Editing a minibinder against a Clan AA aspartic protease

The target is a Clan AA aspartic protease from Eubacteriales, or possibly one domain of it: MRIEHRDGLLFTSIKITYKGNSKIINDVVIDTGAATSIIAYDAVEDMGIHVEAGDRIMEYCSADGKKYNGFIKKLNEIKIGSQSINDIEIDFGTIDNSGQIKASIGLDILTKVGAVIDLKNFDFIVN

The starting binder has 64 residues: MKKKEVDIKFSKAGKYIEVEFEIKSGPQYLLLPLSMSLERILEYVRYVVQHYEPGVEIEHRVVN

Modelled complex:
Amino acid sequence: MRIEHRDGLLFTSIKITYKGNSKIINDVVIDTGAATSIIAYDAVEDMGIHVEAGDRIMEYCSADGKKYNGFIKKLNEIKIGSQSINDIEIDFGTIDNSGQIKASIGLDILTKVGAVIDLKNFDFIVN
Amino acid sequence: MKKKEVDIKFSKAGKYIEVEFEIKSGPQYLLLPLSMSLERILEYVRYVVQHYEPGVEIEHRVVN
């Protein structure tokens, strides 16, 4: 699976499925330094993914000290290369002010799919 | 159910709208797409306030 190295970051793509609708999200950062994964709210607004009554709310503190709020949804599927994870809870919120990053995949997902990051060939290998 | 007025402030933050509102523990924020309707934004604020202060019915007031 291809990795794009740009702007000091490693980018890839994922496919998500929510309530029977699927979307490929590009501009996804692979972040081994993040404990949890997050999808940008504006990457999925067109899928009908939005906060609803009873959703868990997560608080995030940005670099400016402000406390931003996001929500958790259960996706039917997240596909990363050849691997799929079903019925997975993912945080949704805002990642950066520029809108350049559409999702960040952290250790919660990377370890679950047994990811190997090949920095010589810029490949993302999942088993 | 207790009713509460929530003051909501809007400001532009890059390509987003920043939404500020107060709960008991202090200010809370949302950073939302500029394309989001006002109705959707107010619904989001309501769900966040109810998460932190369960059992209240929200009446919002835009202050800027």

The site combines a stretch of target strand, K66 to N69, with nonpolar side chains such as Y41, V51 and I57 and the acids D42, E45 and E59. The binder's third strand pairs with that target strand through the backbone of binder Y29, while its second strand and its helix supply side chains. Each step edits the template, meaning the best design so far. All structures and binding effects here, however plausible, are computed rather than measured.

Q: What happens with Y16L, E18Y and F21N on the second strand, plus H51W on the helix?

A: The design is predicted to bind more weakly. In the template, Y16 rests on target N97 and G99, binder E18 forms a salt bridge with target K66, and binder H51 meets target I57. The edits remove a hydroxyl and a charge used in polar contacts, which may matter, but the variant cannot be placed reliably.

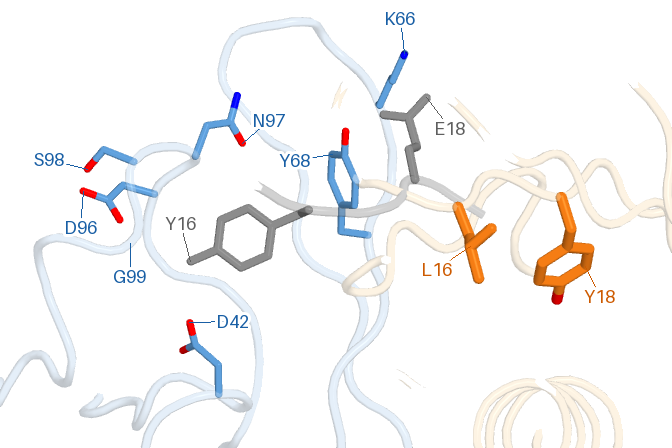
Y16L and E18Y near target K66, Y68, N97 and G99, with old side chains gray, new ones orange and target residues blue. Only one of the repeated predictions is pictured each time, with dashes for its possible hydrogen bonds; the text follows the consensus of the predictions, so the two can differ.

Q: How do Y16E and F21G fare alongside Y44N on the helix?

A: They underperform badly in silico. Binder Y44 lies against target Y41, V51 and F71 in the template, and the variant has no dependable pose to compare. Losing aromatic rings could contribute, as could putting flexible glycine in a strand.

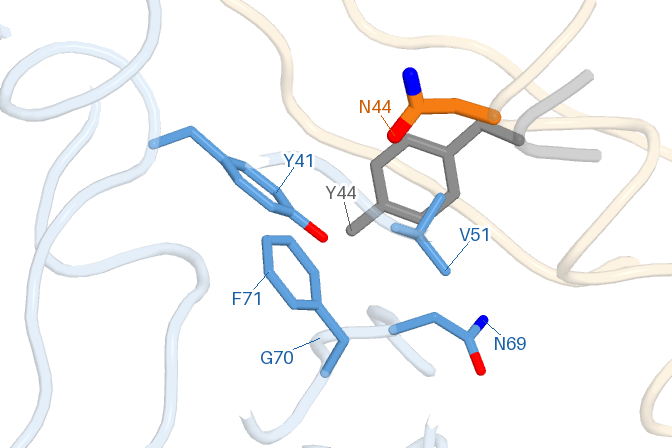
Y44N beside target Y41, V51 and F71.

Q: What about K15E in a loop, with Y16D, E18D and L30M in the strands?

A: This set is expected to hurt. Aspartate keeps the charge of binder E18 but has less reach toward target K66, and it cannot imitate the ring of binder Y16. The new contacts are uncertain, so these are only possible causes.

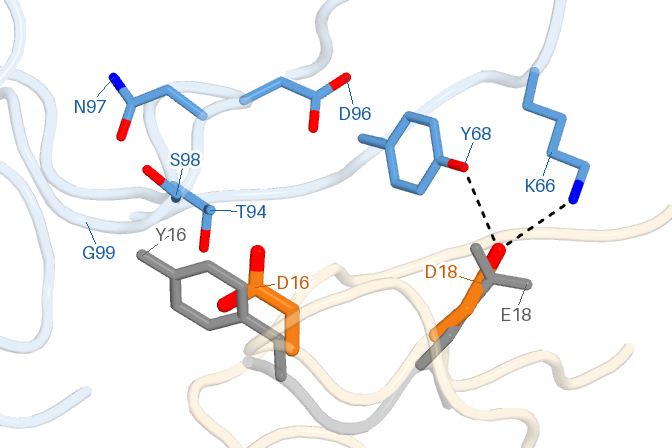
Y16D and E18D near target K66, Y68 and N97.

Q: What follows from Y16I, Q28L, M36L and Y52F?

A: The variant comes out far behind in the prediction, with no settled placement. In the template, Y16 hydrogen bonds to the backbone of target G99, Q28 to target E59 and N69, and Y52 to target N69. Their nonpolar replacements cannot make those bonds, a plausible cost.

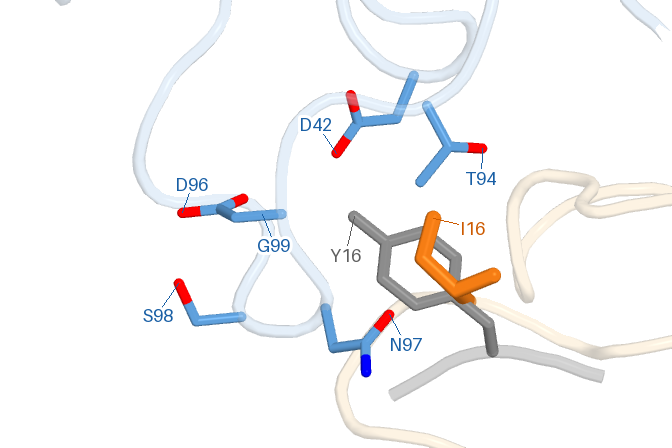
Y16I beside target D42, N97 and G99.

Q: Suppose K15R joins L30A and L31E on the third strand?

A: The result underperforms in silico. Binder R15 gains a salt bridge to target D42 but sits near the like charge of target K102. Binder A30 only grazes target N69, where leucine made firm contact. Binder E31 still meets target Y68 and T94, though a charge may be poorly suited to that packed position.

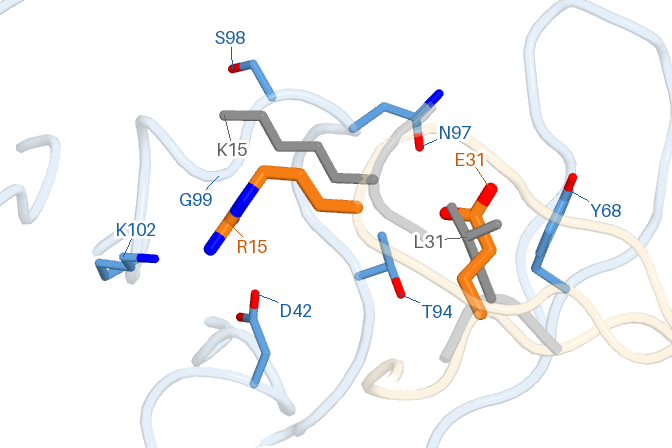
L31E and K15R with target D42, Y68, T94 and K102.

Q: How does the binder take Y16F, P33H, Y44A and Y52R?

A: It is predicted to bind much more weakly. Phenylalanine lacks the hydroxyl that binder Y16 offers target G99, and histidine replaces a compact proline lying on target Y41 and D42. Without a trustworthy pose, the damage cannot be traced to any single edit.

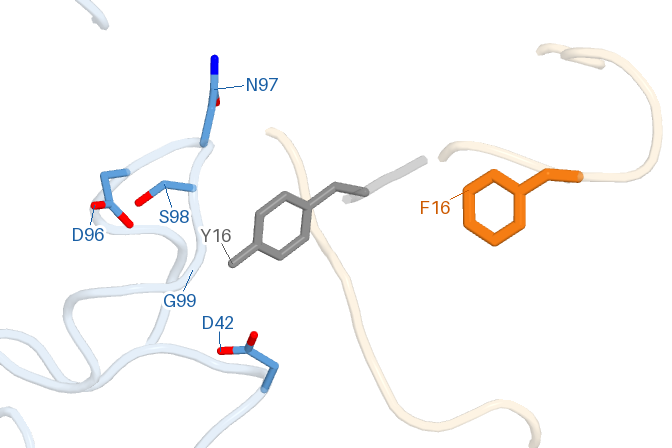
Y16F near target D42, N97 and G99.

Q: What do L31Q, V48F, H51M and Y52N do?

A: They come out behind in the prediction. The three helix positions originally cover target I57 and N69. Phenylalanine might crowd that patch and asparagine might fall short of it, although the variant's position is too uncertain to tell.

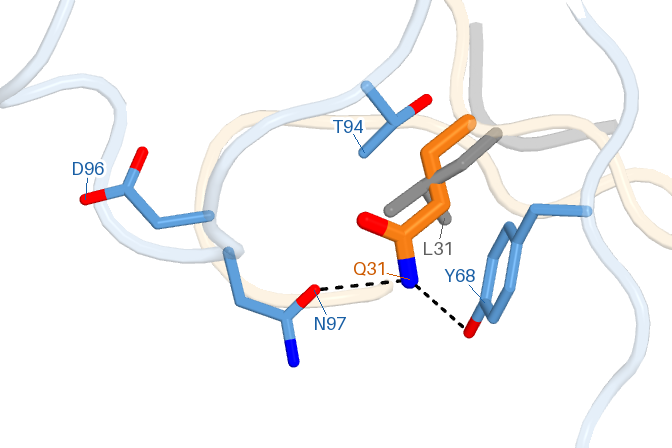
L31Q beside target Y68 and T94.

Q: Does the loop edit S35T make a difference alone?

A: The prediction is essentially unchanged. Threonine adds a methyl group but, like serine, only brushes target E45. The edit is not kept.

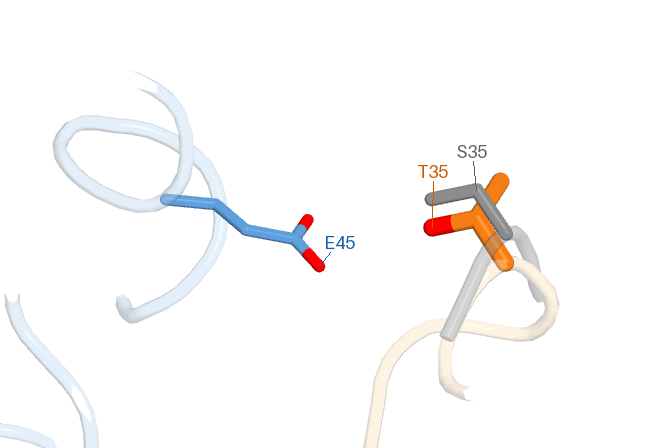
S35T next to target E45.

Q: What about L31M, R40K and Y52E?

A: These are expected to hurt, and they leave the pose unresolved. In the template, R40 leans on target H50 and hydrogen bonds to it. Lysine keeps the charge without arginine's flat head, while glutamate at binder position 52 may be unwelcome near target E59.

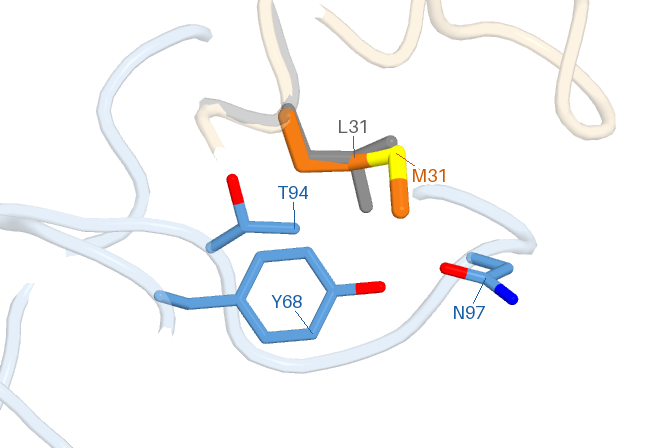
L31M with target Y68, T94 and N97.

Q: And L31M with S35G and Y52M?

A: This version also underperforms in silico. Methionine cannot reproduce the hydrogen bond from binder Y52 to target N69. Yet L31M is shared with the previous step and no clear pose emerges, so either position could be responsible.

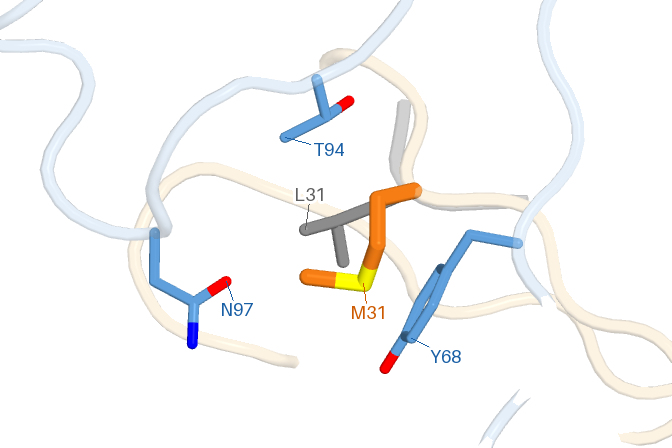
L31M beside target Y68, T94 and N97.

Q: What comes of F21Y, L31V and Y44S?

A: The design is predicted to bind more tightly and becomes the template. Binder F21 has no steady target contact, whereas Y21 brings a hydroxyl and hydrogen bonds to target N69. Valine, a good strand former, preserves the contacts with target Y68 and T94. Binder S44 gives up most of the tyrosine's packing, so that ring appears dispensable here. The new hydrogen bond is an appealing explanation, but no variant isolates it.

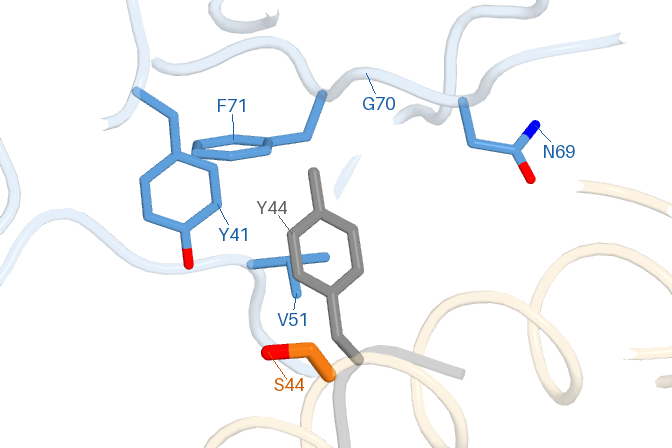
Y44S near target Y41, V51 and F71.

Q: Does I58V on the fourth strand matter?

A: It comes out about level in the prediction. Neither side chain makes lasting contact with the target, and the template keeps isoleucine.

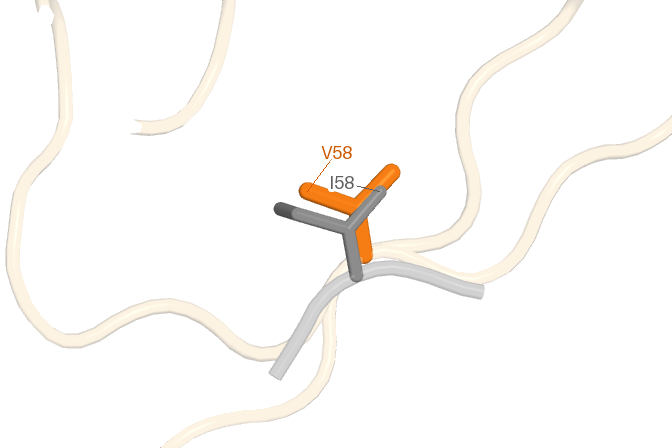
I58V, with no target residue close enough to draw.

Q: What if the helix receives V48A alone?

A: Predicted binding is weaker. Valine fits against target I57 and N69, which alanine scarcely reaches. Other contacts rearrange too, but this single edit suggests that the patch needs more nonpolar bulk than a methyl group offers.

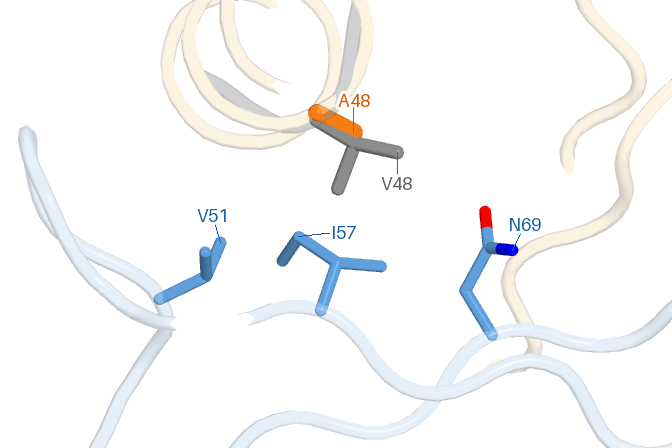
V48A facing target V51, I57 and N69.

Q: How about Q28R on the third strand?

A: It outperforms the template in silico and is carried forward. Glutamine's hydrogen bonds to target E59 and N69 give way to a salt bridge with E59 and packing along target E59 and K67. Binder Y52 also gains a hydrogen bond to target E59. These gains apparently outweigh placing arginine near the positive charge of target K67.

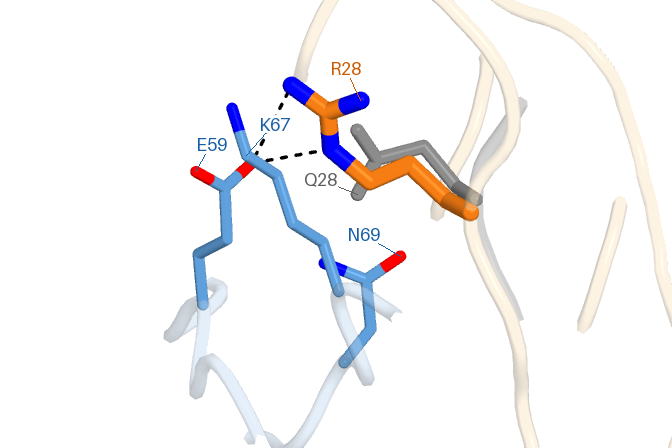
Q28R with target E59, K67 and N69.

Q: What is the effect of K15G, R28S, V31L and Y47Q?

A: The combination is expected to hurt. Binder S28 hydrogen bonds to target N69 and the K67 backbone, and binder Q47 to the backbone of target A53. However, the salt bridge to target E59 disappears, along with binder Y52's bond to that acid. The new bonds seem not to compensate.

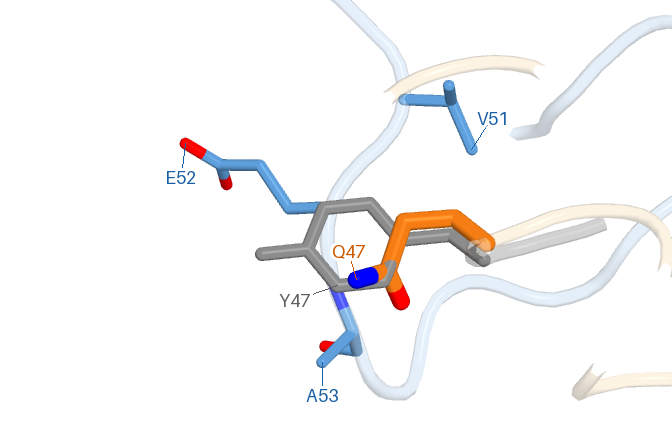
Y47Q beside target V51, E52 and A53.

Q: Where do E18V, R28N, Y47R and H51N lead?

A: They land far behind in the prediction. No reliable pose remains, but valine and asparagine cannot form the template's salt bridges to target K66 and E59. Losing both charge pairs is a likely contributor.

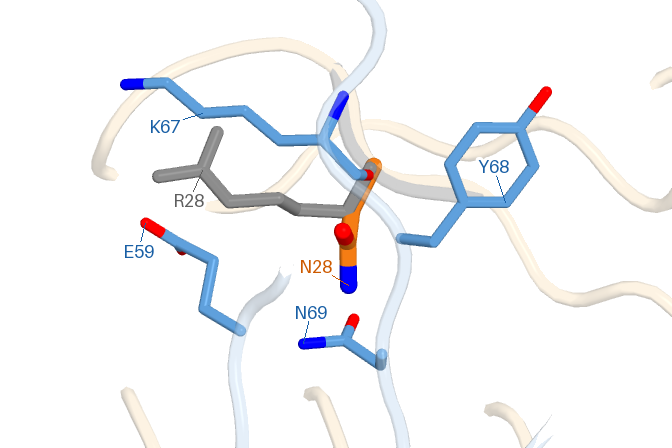
R28N near target E59, K67 and N69.

Q: What happens with E18Q, Y21L, V31P and R40K?

A: The variant is predicted to bind more weakly, and it shifts on the target. Binder Q18 loses the salt bridge to target K66, L21 the hydrogen bond to target N69, and K40 the contact with target H50. Proline, which lacks a backbone NH, leaves target Y68 and T94 for target Y41 and may distort the strand.

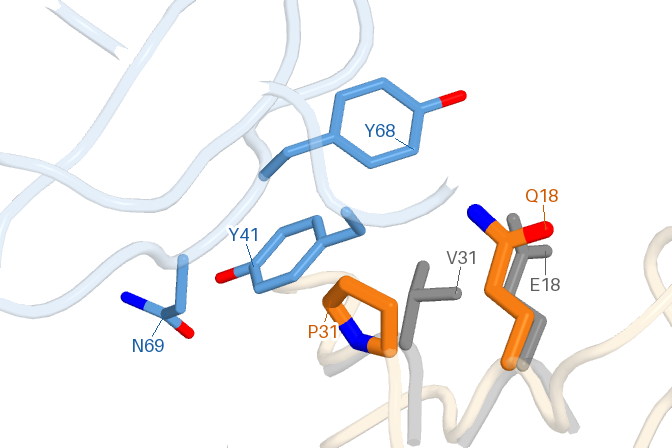
V31P and E18Q with target Y41, Y68 and N69.

Q: How do I8L, A13S, S35T and Y47I perform together?

A: They come out ahead in the prediction, and all enter the template. Binder positions 8 and 13 make no steady target contact, while I47 covers target V51, E52 and A53 as tyrosine does. Binder T35 now hydrogen bonds to target E45, and binder L30, M36 and V48 gain packing. Since S35T alone is neutral on the starting design, any benefit from it probably depends on other edits.

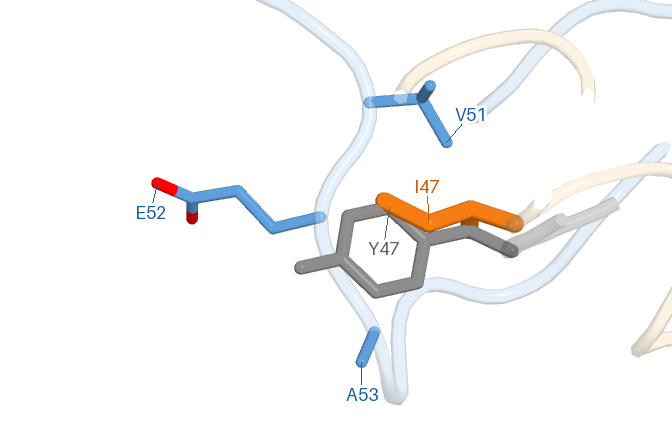
Y47I against target V51, E52 and A53.

Q: What do E18T, R28S and S44A bring?

A: They underperform by a wide margin in silico. Binder T18 lets go of target K66, and binder S28 trades the bridge to target E59 for hydrogen bonds with target K67 and N69. Binder position 44 makes only glancing contact either way, which points to the lost salt bridges as the likelier cause.

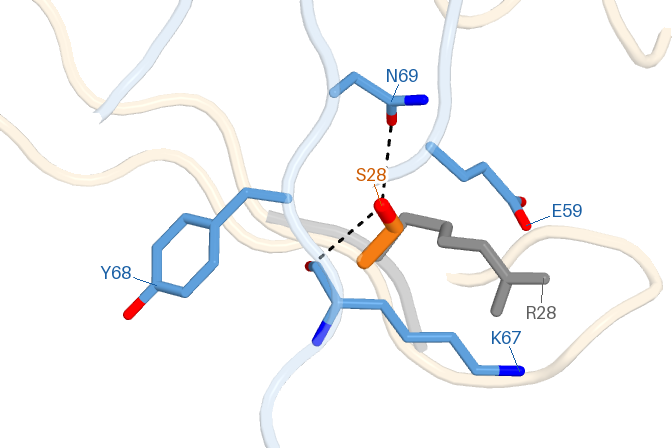
R28S beside target E59, K67 and N69.

The best design carries I8L, A13S, F21Y, Q28R, L31V, S35T, Y44S and Y47I. It comes out far ahead of the start in the prediction, with a confidently modelled interface.

Its sequence is: MKKKEVDLKFSKSGKYIEVEYEIKSGPRYLVLPLTMSLERILESVRIVVQHYEPGVEIEHRVVN

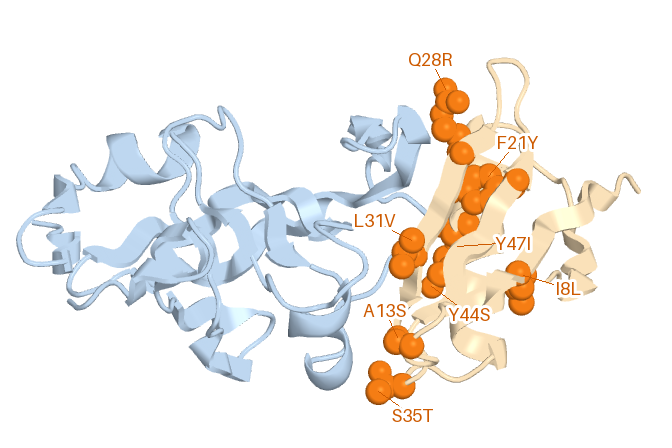
The final complex, with the target pale blue, the binder pale orange and side chains that differ from the start as orange spheres.

The predictions favor a binder strand that pairs with target K67 and N69 through Y29, supported by complementary charges: binder E18 for target K66 and binder R28 for target E59. They also favor tyrosines at binder positions 16, 21 and 52, which hydrogen bond to target D42, N69 and E59. Every variant replacing binder Y16 or Y52 falls behind, though always in company with other edits.

For packing, the predictions favor medium-sized nonpolar side chains: binder L30 and L32 on target Y41, binder V31 on target Y68 and T94, and binder I47 and V48 over the patch around target V51 and I57. Binder T35 and R40 add polar contacts to target E45 and H50, and binder position 44 can be small. The clearest change to avoid is trimming binder V48 to alanine. The combined edits also argue against neutralizing binder positions 18 and 28, stripping the hydroxyls from those three tyrosines, or putting a polar residue or proline at binder position 31.